Engineer: One isoleucine stands out at this site: it sits in a target loop and offers the binder both a greasy side chain and a backbone to pair with. The target is an HMA domain-containing protein from Acinetobacter, and the binder is a nanobody.

Target: MIIDIYRSKSNSEKFLSVLKDTDITTLSIPDNDYIEVTLFKSNKTIEADMPLIAMDPSNIIDQINSKGYALHSAAVKMETGIVK

Starting nanobody: QVQLVESGGGSVQAGGSLRLSCVASGDTDSIFLMGWFRQAPGKEREGVAALLPSSGGTYYADSVKGRFTVSLDNAKNTVYLQMNSLKPEDTALYYCAAIPWEELFDDDDDDNYYWGQGTQVTVSA

Structure prediction before any mutation:
């Protein structure tokens, strides 16, 4: 899956991911933190089993397949030195 | 670029306390997470404690929870690790690390973090 990732202007820890080249102005997102967003990363390839920093790619893929966009936060979990 | 300089390591008896400091300089606005890692001889490097500068959120390994406290002095770009009730198993080389925002959602490869030189902590029985 190839995605574009947007960052909330009102909350720098909140992100919006969509399939590459999605027109985000057509989305109805029920969270005011996503009224204004900036492009953070584009053309990012993700797969469900990738070990990524502060992302669960299987959850992102499931949200995009279900509703056409994914809302996520940069989350950290300290277990045996793993940052997630 | 970000530079990290640790201080505050030393030798203490079990039950004692130490405070580590890490001063960040350079492009400090680019930092997503600041934290402490440690490596004992013959063991893999492990995360100890971390802090998100943007929110003040803190995170701890289960082995140090309740004994260690991470904090930030934002005006001095300095992260601290207060280590209380120290045990011999806390003996390690302690590293300050910073993860830049640009590394988010990339492969989890700690070679891309910024690292300090490390400060030795030795806890005797």
């Amino acid at each position: 899956m190839i995605i574009d990732i947007y960052r909330s202007k009102s909350n720098s820890e909140k992100f919006l991911s969509v399939l590459k080249d999605t027109d985000i102005t057509t989305l109805s997102i029920p969270d005011n933190d996503y009224i204004e967003v900036t492009l953070f990363k584009s053309n990012k390839t993700i797969e469900a089993d990738m070990p990524l920093i502060a992302m669960d790619p299987s959850n992102i893929i499931d949200q995009i397949n279900s509703k056409g966009y994914a809302l996520h936060s940069a989350a950290v979990k300290m277990e045996t030195g793993i940052v997630k | 670029q970000v530079q990290l300089v640790e201080s505050g390591g030393g030798s203490v008896q079990a039950g004692g306390s130490l405070r580590l400091s890490c001063v960040a300089s350079g492009d400090t606005d680019s930092i997503f997470l600041m934290g402490w890692f440690r490596q004992a001889p013959g063991k893999e490097r492990e995360g100890v404690a971390a802090l998100l500068p943007s929110s003040g959120g803190t995170y701890y390994a289960d082995s140090v929870k309740g004994r260690f406290t991470v904090s930030l002095d934002n005006a001095k770009n300095t992260v601290y690790l207060q280590m209380n009730s120290l045990k011999p198993e806390d003996t390690a080389l302690y590293y300050c690390a910073a993860i830049p925002w640009e590394e988010l959602f990339d492969d989890d490869d700690d070679d891309n973090y910024y690292w300090g030189q490390g400060t030795q902590v030795t806890v005797s029985a």

Analyst: That is target Ile53, numbering each chain sequentially rather than by an antibody scheme. The binder's CDR3 runs along it and reaches the target's strand residues Phe15, Phe40, Lys41 and Lys44, while CDR1 and CDR2 meet Glu13 and the loop around Val76. All structures and outcomes here are computed, with no measured affinities behind them. Each trial is compared with the parent sequence, the best design so far.

Engineer: What does Leu104Phe do in CDR3?

Analyst: Leu104 packs against target Phe15 and Phe40, and its backbone hydrogen-bonds to Lys41. Predicted affinity is far lower, and no reliable pose emerges. The ring is also hydrophobic, so its size or flat shape may be the difficulty.

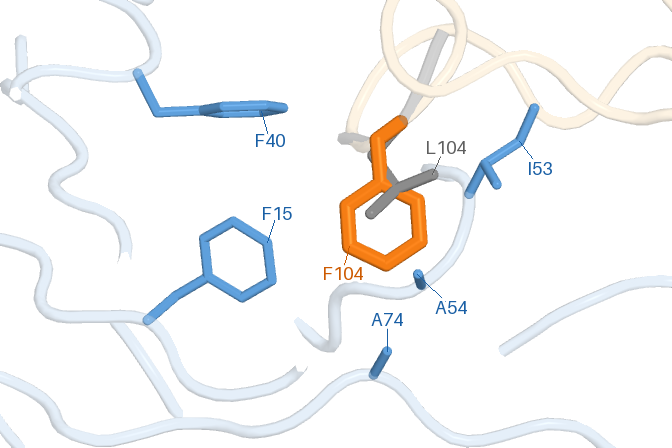
Leu104Phe near target Phe15 and Phe40, with the old side chain gray, the new one orange and target residues blue. Throughout, dashed lines are the polar contacts of just the one model drawn; some don't hold up in repeat predictions, and the text doesn't count them.

Engineer: And Phe105Ser + Asp107Glu, in the same loop?

Analyst: Phe105 lies against target Ile5, Phe15, Phe40, Ala54, Met55 and His72, with backbone bonds to Lys44 and Ile53. Asp107 only grazes residues 51 to 53. The pair is predicted to be harmless. Ser105 keeps the Ile53 bond, touches Met55 and hydrogen-bonds to Lys41, while Glu107 stays peripheral. Binder Leu104 gains Ile53 and Ala54, perhaps offsetting the missing ring.

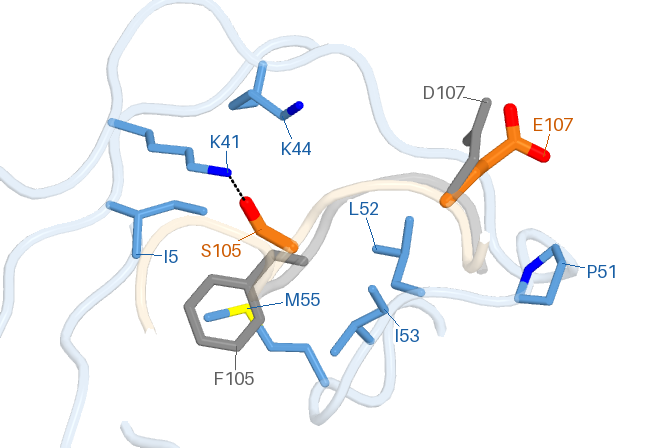
Phe105Ser + Asp107Glu beside target Lys41, Ile53 and Met55.

Engineer: How about Leu52Trp + Leu104Arg + Phe105Val?

Analyst: Binder Leu52, in CDR2, brushes target Glu13 and Val76; Leu104 and Phe105 share the patch at Phe15 and Phe40. The combination is strongly disfavored by the calculation and has no trustworthy pose. Arginine would bring positive charge to a greasy patch beside Lys41, a plausible cost, though no mutation is isolated.

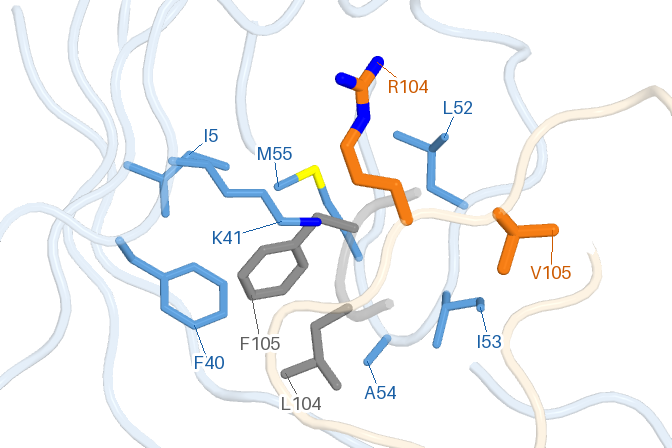
Phe105Val + Leu104Arg overlaid on the parent's pose, near target Phe40, Lys41 and Ile53.

Engineer: What happens with Leu52Tyr + Ile99Gly?

Analyst: Both have only glancing contacts, Leu52 with target Glu13 and Val76, and CDR3's Ile99 with Val83. The pair is predicted to be very harmful, leaving the pose uncertain. Such light contacts don't explain that; tyrosine might crowd CDR2, or glycine might loosen the base of CDR3.

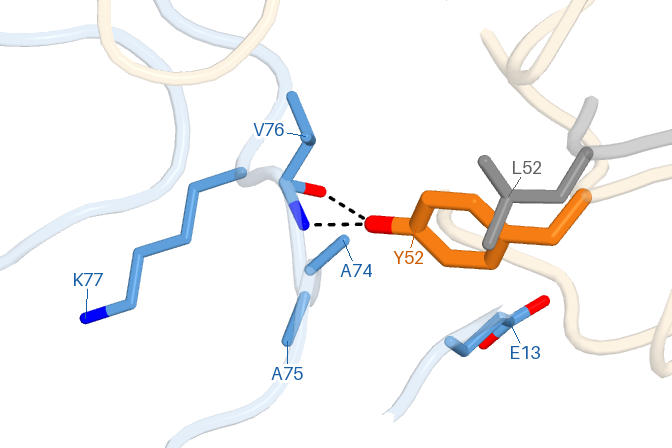
Leu52Tyr near target Glu13, Ala74 and Val76.

Engineer: And Leu52Tyr + Tyr59Ile + Leu104Trp?

Analyst: Leu52 sits at the edge, CDR2's Tyr59 rests on target Val76 and Met78, and Leu104 meets Phe15 and Phe40. Predicted affinity is much lower, with no dependable placement. Shrinking one packing residue while enlarging another could spoil the fit in both places.

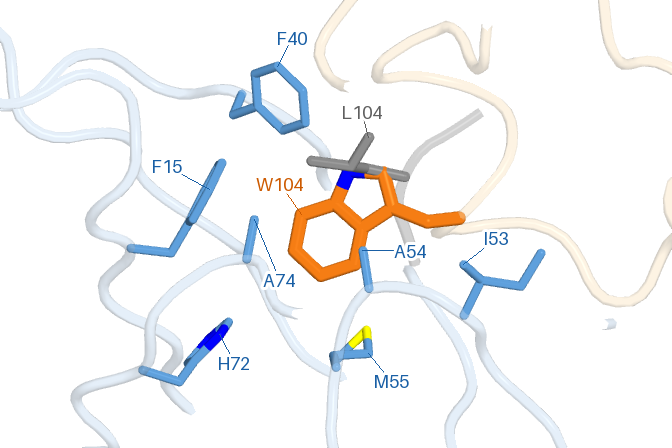
Leu104Trp among target Phe15, Phe40 and Ile53.

Engineer: What about Ile99Val + Phe105His?

Analyst: Ile99 scarcely reaches target Val83, while Phe105 covers the patch from Ile5 to His72. The pair is disfavored by the calculation. Val99 skims Ile53. His105 keeps the backbone bonds and much of the packing but loses Ala54 and His72. Burying a more polar ring there may be costly, although the valine could contribute too.

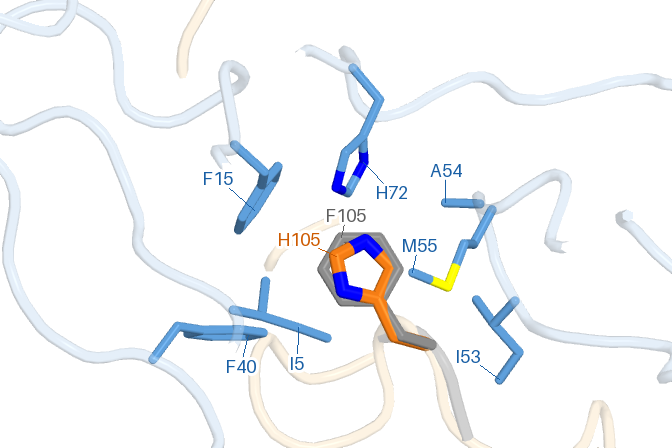
Phe105His beside target Ile5, Phe15, Phe40 and Met55.

Engineer: How does Leu104Arg + Phe105His + Asp108Thr fare?

Analyst: Leu104 and Phe105 cover the target's phenylalanines, and Asp108 packs against Ile53 and pairs its backbone with Pro51. Predicted affinity is far lower, and the pose is unresolved. Making both hydrophobic residues polar may be too much for this patch, and CDR3 also sheds an acid.

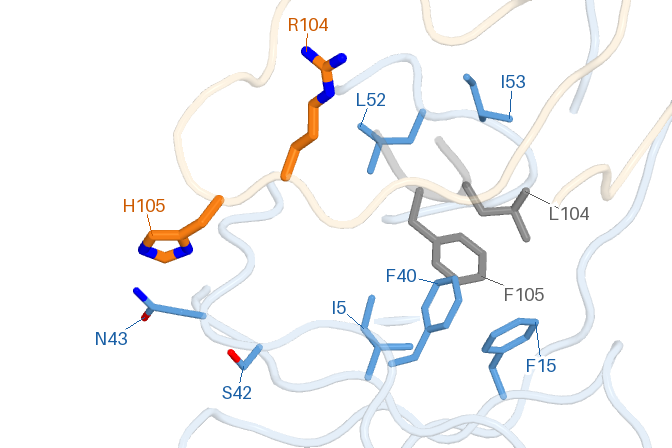
Phe105His + Leu104Arg overlaid on the parent's pose, near target Phe15, Phe40 and Ile53.

Engineer: What comes of Phe32Leu + Leu104Phe + Tyr113Trp?

Analyst: CDR1's Phe32 lies on target Ala74 and Val76, Leu104 on Phe15 and Phe40, and CDR3's Tyr113 just brushes Ile53. The set is predicted to be harmful. Phe104 adds Ala54 and Ala74, and Trp113 reaches Ile53 and Ile82, but Leu32 gives up its packing, and Asp108 leaves Ile53. So a ring at 104 can be accommodated in this setting, though the new contacts apparently fail to repay the losses.

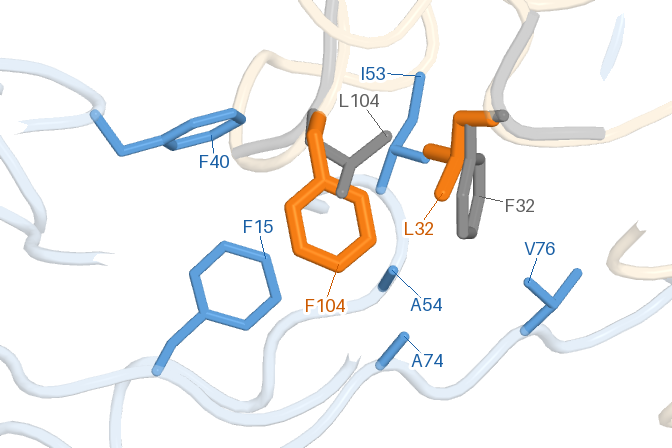
Leu104Phe + Phe32Leu near target Phe15, Phe40, Ala74 and Val76.

Engineer: What does Phe105Gly do?

Analyst: It removes the ring lying against target Ile5, Phe15, Phe40, Ala54, Met55 and His72. Predicted affinity is higher, and this becomes the parent sequence. Gly105 retains the backbone bonds to Lys44 and Ile53. Binder Leu104 gains Ala54, and Trp101 trades Phe15 for Glu13. Lost packing cannot explain a gain, but glycine's freedom may let the backbone settle more comfortably against the target.

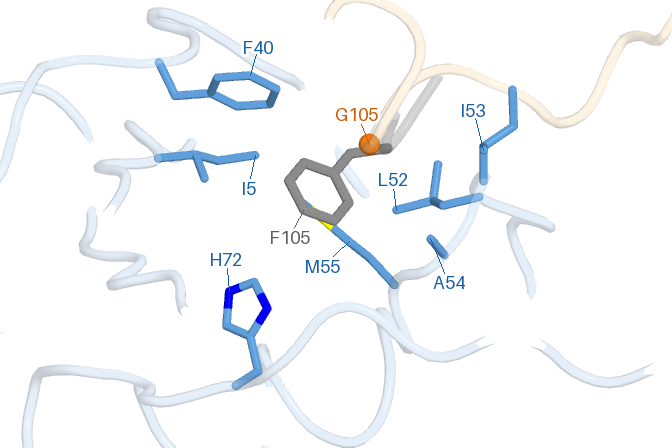
Phe105Gly near target Phe40, Ile53, Ala54 and Met55.

Engineer: From there, what about Leu104Phe + Gly105Tyr + Asp108Glu?

Analyst: Leu104 now packs against target Phe15, Phe40, Ile53 and Ala54. Gly105 bonds to Lys44 and Ile53, and Asp108 lies along Pro51 and Ile53. These mutations are heavily disfavored by the calculation, with no credible pose. Adjacent rings may compete for the same space.

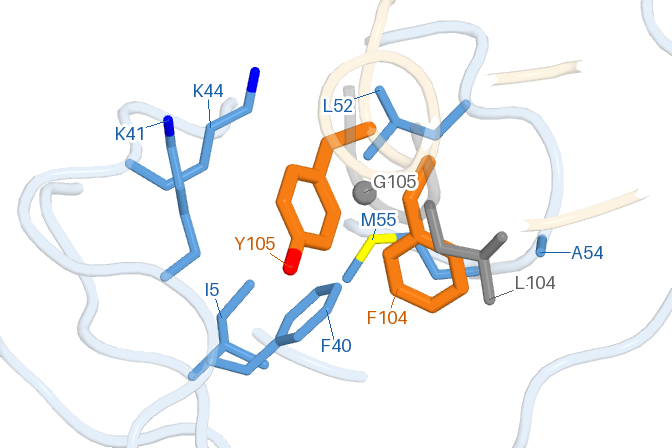
Leu104Phe + Gly105Tyr near target Phe40, Lys41 and Met55.

Engineer: And Ser54Asp + Gly105Lys + Asp107Asn?

Analyst: CDR2's Ser54 hydrogen-bonds to target Glu13, Gly105 holds Lys44 and Ile53 by its backbone, and Asp107 skirts Lys44 and residues 50 to 53. The set is predicted to be severely harmful, and no pose is convincing. Repulsion is a reasonable guess: it puts an acid by Glu13 and a lysine near the target's lysines.

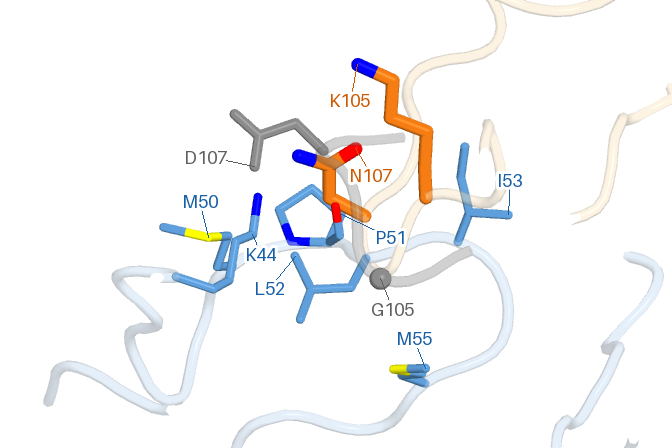
Gly105Lys + Asp107Asn overlaid on the parent's pose, near target Lys44, Pro51 and Ile53.

Engineer: What of Leu52Arg + Glu103Gly + Gly105Phe?

Analyst: Leu52 grazes target Glu13 and Val76, Glu103 grazes Lys41 and Ile53, and Gly105 makes its backbone bonds. Predicted affinity is lower. Arg52 forms a salt bridge with Glu13 and bonds to Ala74's backbone, while Gly103 contributes little contact. Phe105 packs widely but lacks the Ile53 bond; binder Leu104 loses Phe40, and Ser55 loses Glu13. The backbone pairing may matter more than the added contacts.

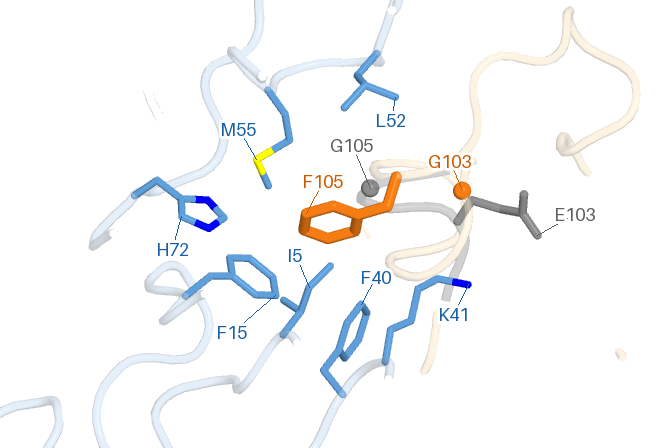
Gly105Phe + Glu103Gly near target Phe15, Phe40 and Lys41.

Engineer: How about Leu52Ser + Glu103Leu?

Analyst: Both are marginal, Leu52 near target Glu13 and Val76, Glu103 near Lys41 and Ile53. Predicted affinity is essentially unchanged, so the parent sequence stays. Ser52 hydrogen-bonds to Glu13, and Leu103 remains at the fringe. An exposed hydrogen bond may earn little because it merely replaces one with water.

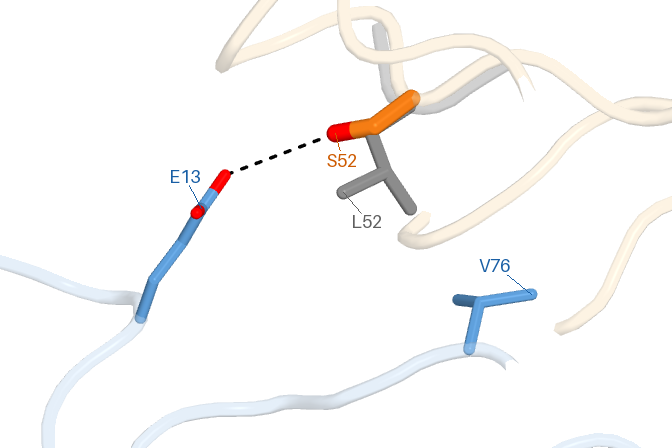
Leu52Ser beside target Glu13 and Val76.

Engineer: What does Trp101Tyr + Glu103Asp do?

Analyst: CDR3's Trp101 packs against target Arg7, Ser12 and Glu13, while Glu103 hardly meets Lys41 and Ile53. The pair is favored by the calculation and is carried forward. Tyr101 leaves Arg7, keeps Ser12 and Glu13, and hydrogen-bonds to the latter; Asp103 stays peripheral. Binder Phe32 gains Glu13, though Ser55 loses it and Asp106 loses Lys44. A ring with a hydroxyl may suit this polar loop, but the two mutations aren't separated.

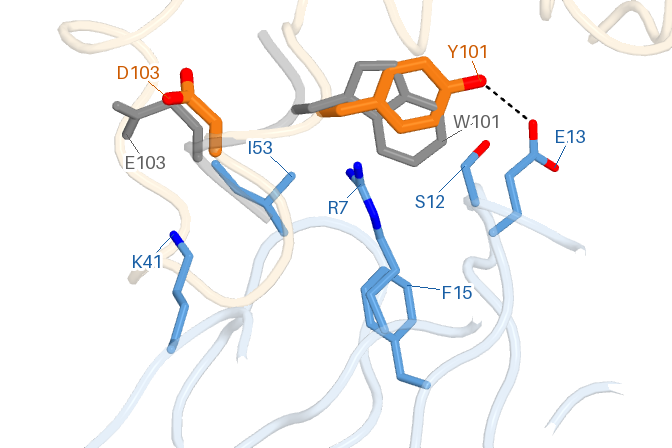
Trp101Tyr + Glu103Asp near target Ser12, Glu13 and Lys41.

Engineer: And Thr28Ile + Asp107Glu?

Analyst: CDR1's Thr28 has no lasting target contact, and Asp107 now forms a salt bridge with Lys44. The pair is predicted to be harmless but brings no gain, so it isn't kept. Ile28 stays clear, Glu107 rests on Met50, and binder Asp106 takes over Lys44. The neighboring acids seem able to cover for each other.

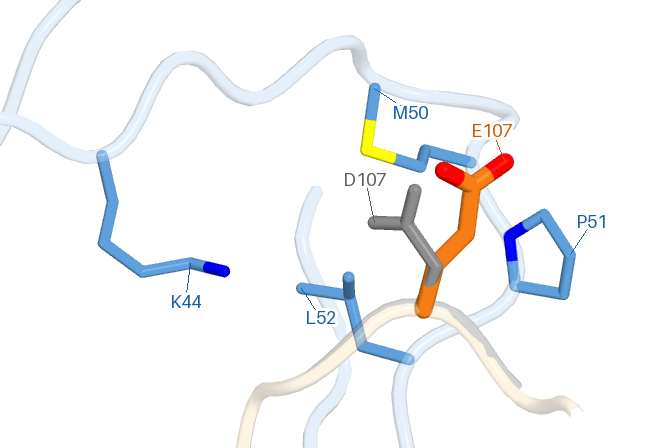
Asp107Glu near target Lys44 and Met50.

Engineer: What about Leu33Met + Asp108Pro?

Analyst: CDR1's Leu33 packs against target Val76. Asp108 lies along Pro51, Leu52 and Ile53, with a backbone bond to Pro51. Predicted affinity is lower. Met33 only skims Val76, and Tyr101's hydrogen bond moves from Glu13 to Ser12. Pro108 keeps the packing but, having no backbone NH, loses the Pro51 bond. That is a likely cost, alongside the looser contact at 33.

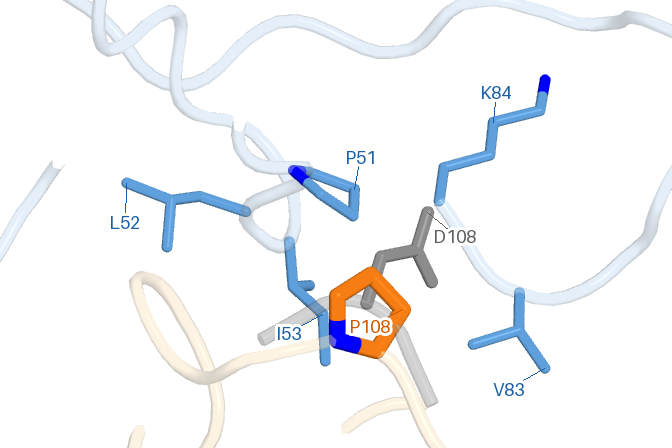
Asp108Pro beside target Pro51, Leu52 and Ile53.

Engineer: How does Leu33Pro + Tyr101Ile fare?

Analyst: Leu33 touches target Val76, and Tyr101 lies on Ser12 and Glu13, hydrogen-bonding to the glutamate. The pair is strongly disfavored by the calculation, without a reliable pose. Isoleucine cannot supply that side-chain bond, and proline may distort CDR1; either could be responsible.

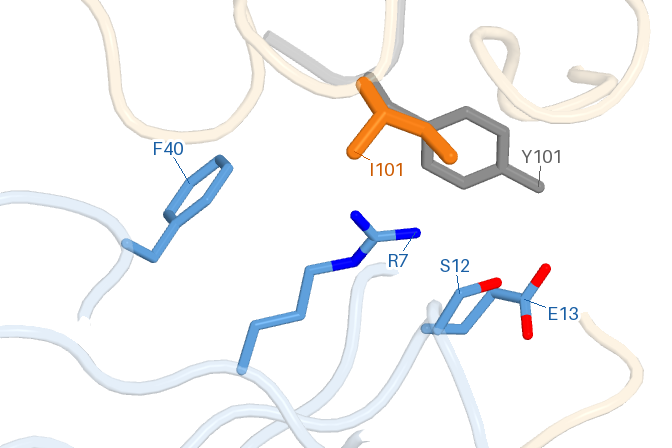
Tyr101Ile near target Arg7, Ser12 and Glu13.

Engineer: And Phe32Gln + Leu104Tyr + Gly105Lys?

Analyst: Phe32 now spans target Glu13, Ala54, Ala74 and Val76. Leu104 meets Phe15 and Phe40, and Gly105 bonds to Lys44 and Ile53. Predicted affinity is far lower, with the placement in doubt. Polar groups enter two largely greasy contacts and a lysine approaches Lys44, so several causes are plausible.

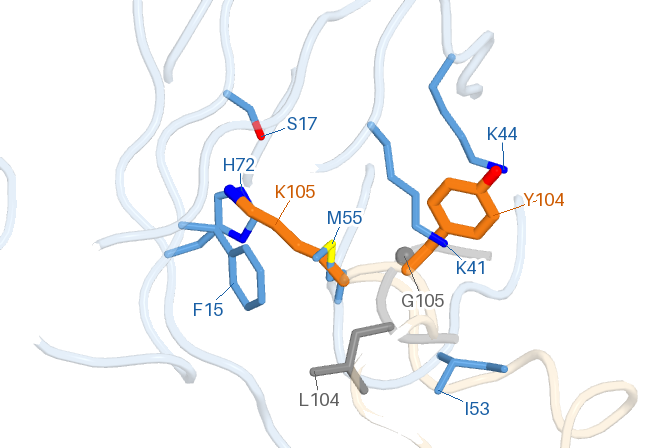
Leu104Tyr + Gly105Lys overlaid on the parent's pose, near target Phe15, Lys41 and Lys44.

Engineer: What happens with Thr28Ile + Pro100Leu + Asp103Gln?

Analyst: Thr28 and CDR3's Pro100 make no persistent target contact, and Asp103 lightly brushes Lys41 and Ile53. The set is predicted to be helpful and becomes the parent sequence. The new residues are just as detached, but binder Ile99 now packs against Ile53. Direct contacts leave the gain unexplained; replacing proline might let CDR3 adjust.

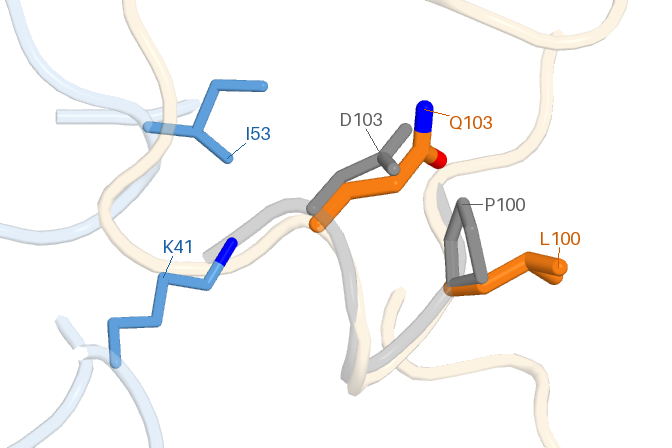
Asp103Gln + Pro100Leu with target Lys41 and Ile53.

Engineer: Which design is best overall?

Analyst: That one, carrying Thr28Ile + Pro100Leu + Trp101Tyr + Glu103Gln + Phe105Gly relative to the start. Its predicted affinity is far higher than the starting design's, and its interface is modelled with confidence.

Final nanobody: QVQLVESGGGSVQAGGSLRLSCVASGDIDSIFLMGWFRQAPGKEREGVAALLPSSGGTYYADSVKGRFTVSLDNAKNTVYLQMNSLKPEDTALYYCAAILYEQLGDDDDDDNYYWGQGTQVTVSA

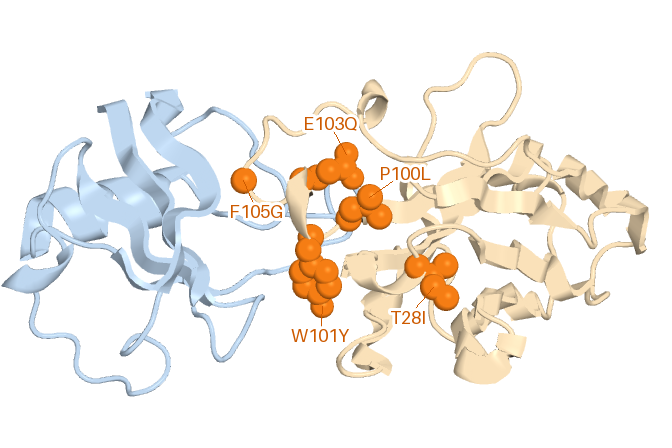
The whole final complex, with the target pale blue, the binder pale orange and side chains that differ from the start as orange spheres.

Engineer: So what does this target want from a binder?

Analyst: The predictions favor a CDR3 held largely by its backbone: binder 102 and 104 bond to target Lys41, 105 to Lys44 and Ile53, 106 to Ile53, and 108 to Pro51. They favor leucine at 104 against Phe15 and Phe40, glycine at 105, and acids at 106 and 107 facing the lysines. The best design also presents Tyr101 and Ser54 to Glu13, lays Ile99 and Tyr113 against Ile53, and covers the Val76 loop with Phe32, Leu33 and Tyr59. Positions 28 and 103 appear tolerant.

The calculation disfavors designs with a ring or arginine at 104, a large residue at 52, lysine at 105, an acid at 54, or proline at 33 or 108. Apart from Leu104Phe, those warnings come from combined mutations, so they are tentative. Overall, the predictions favor preserving the backbone pairing over filling the site with larger side chains.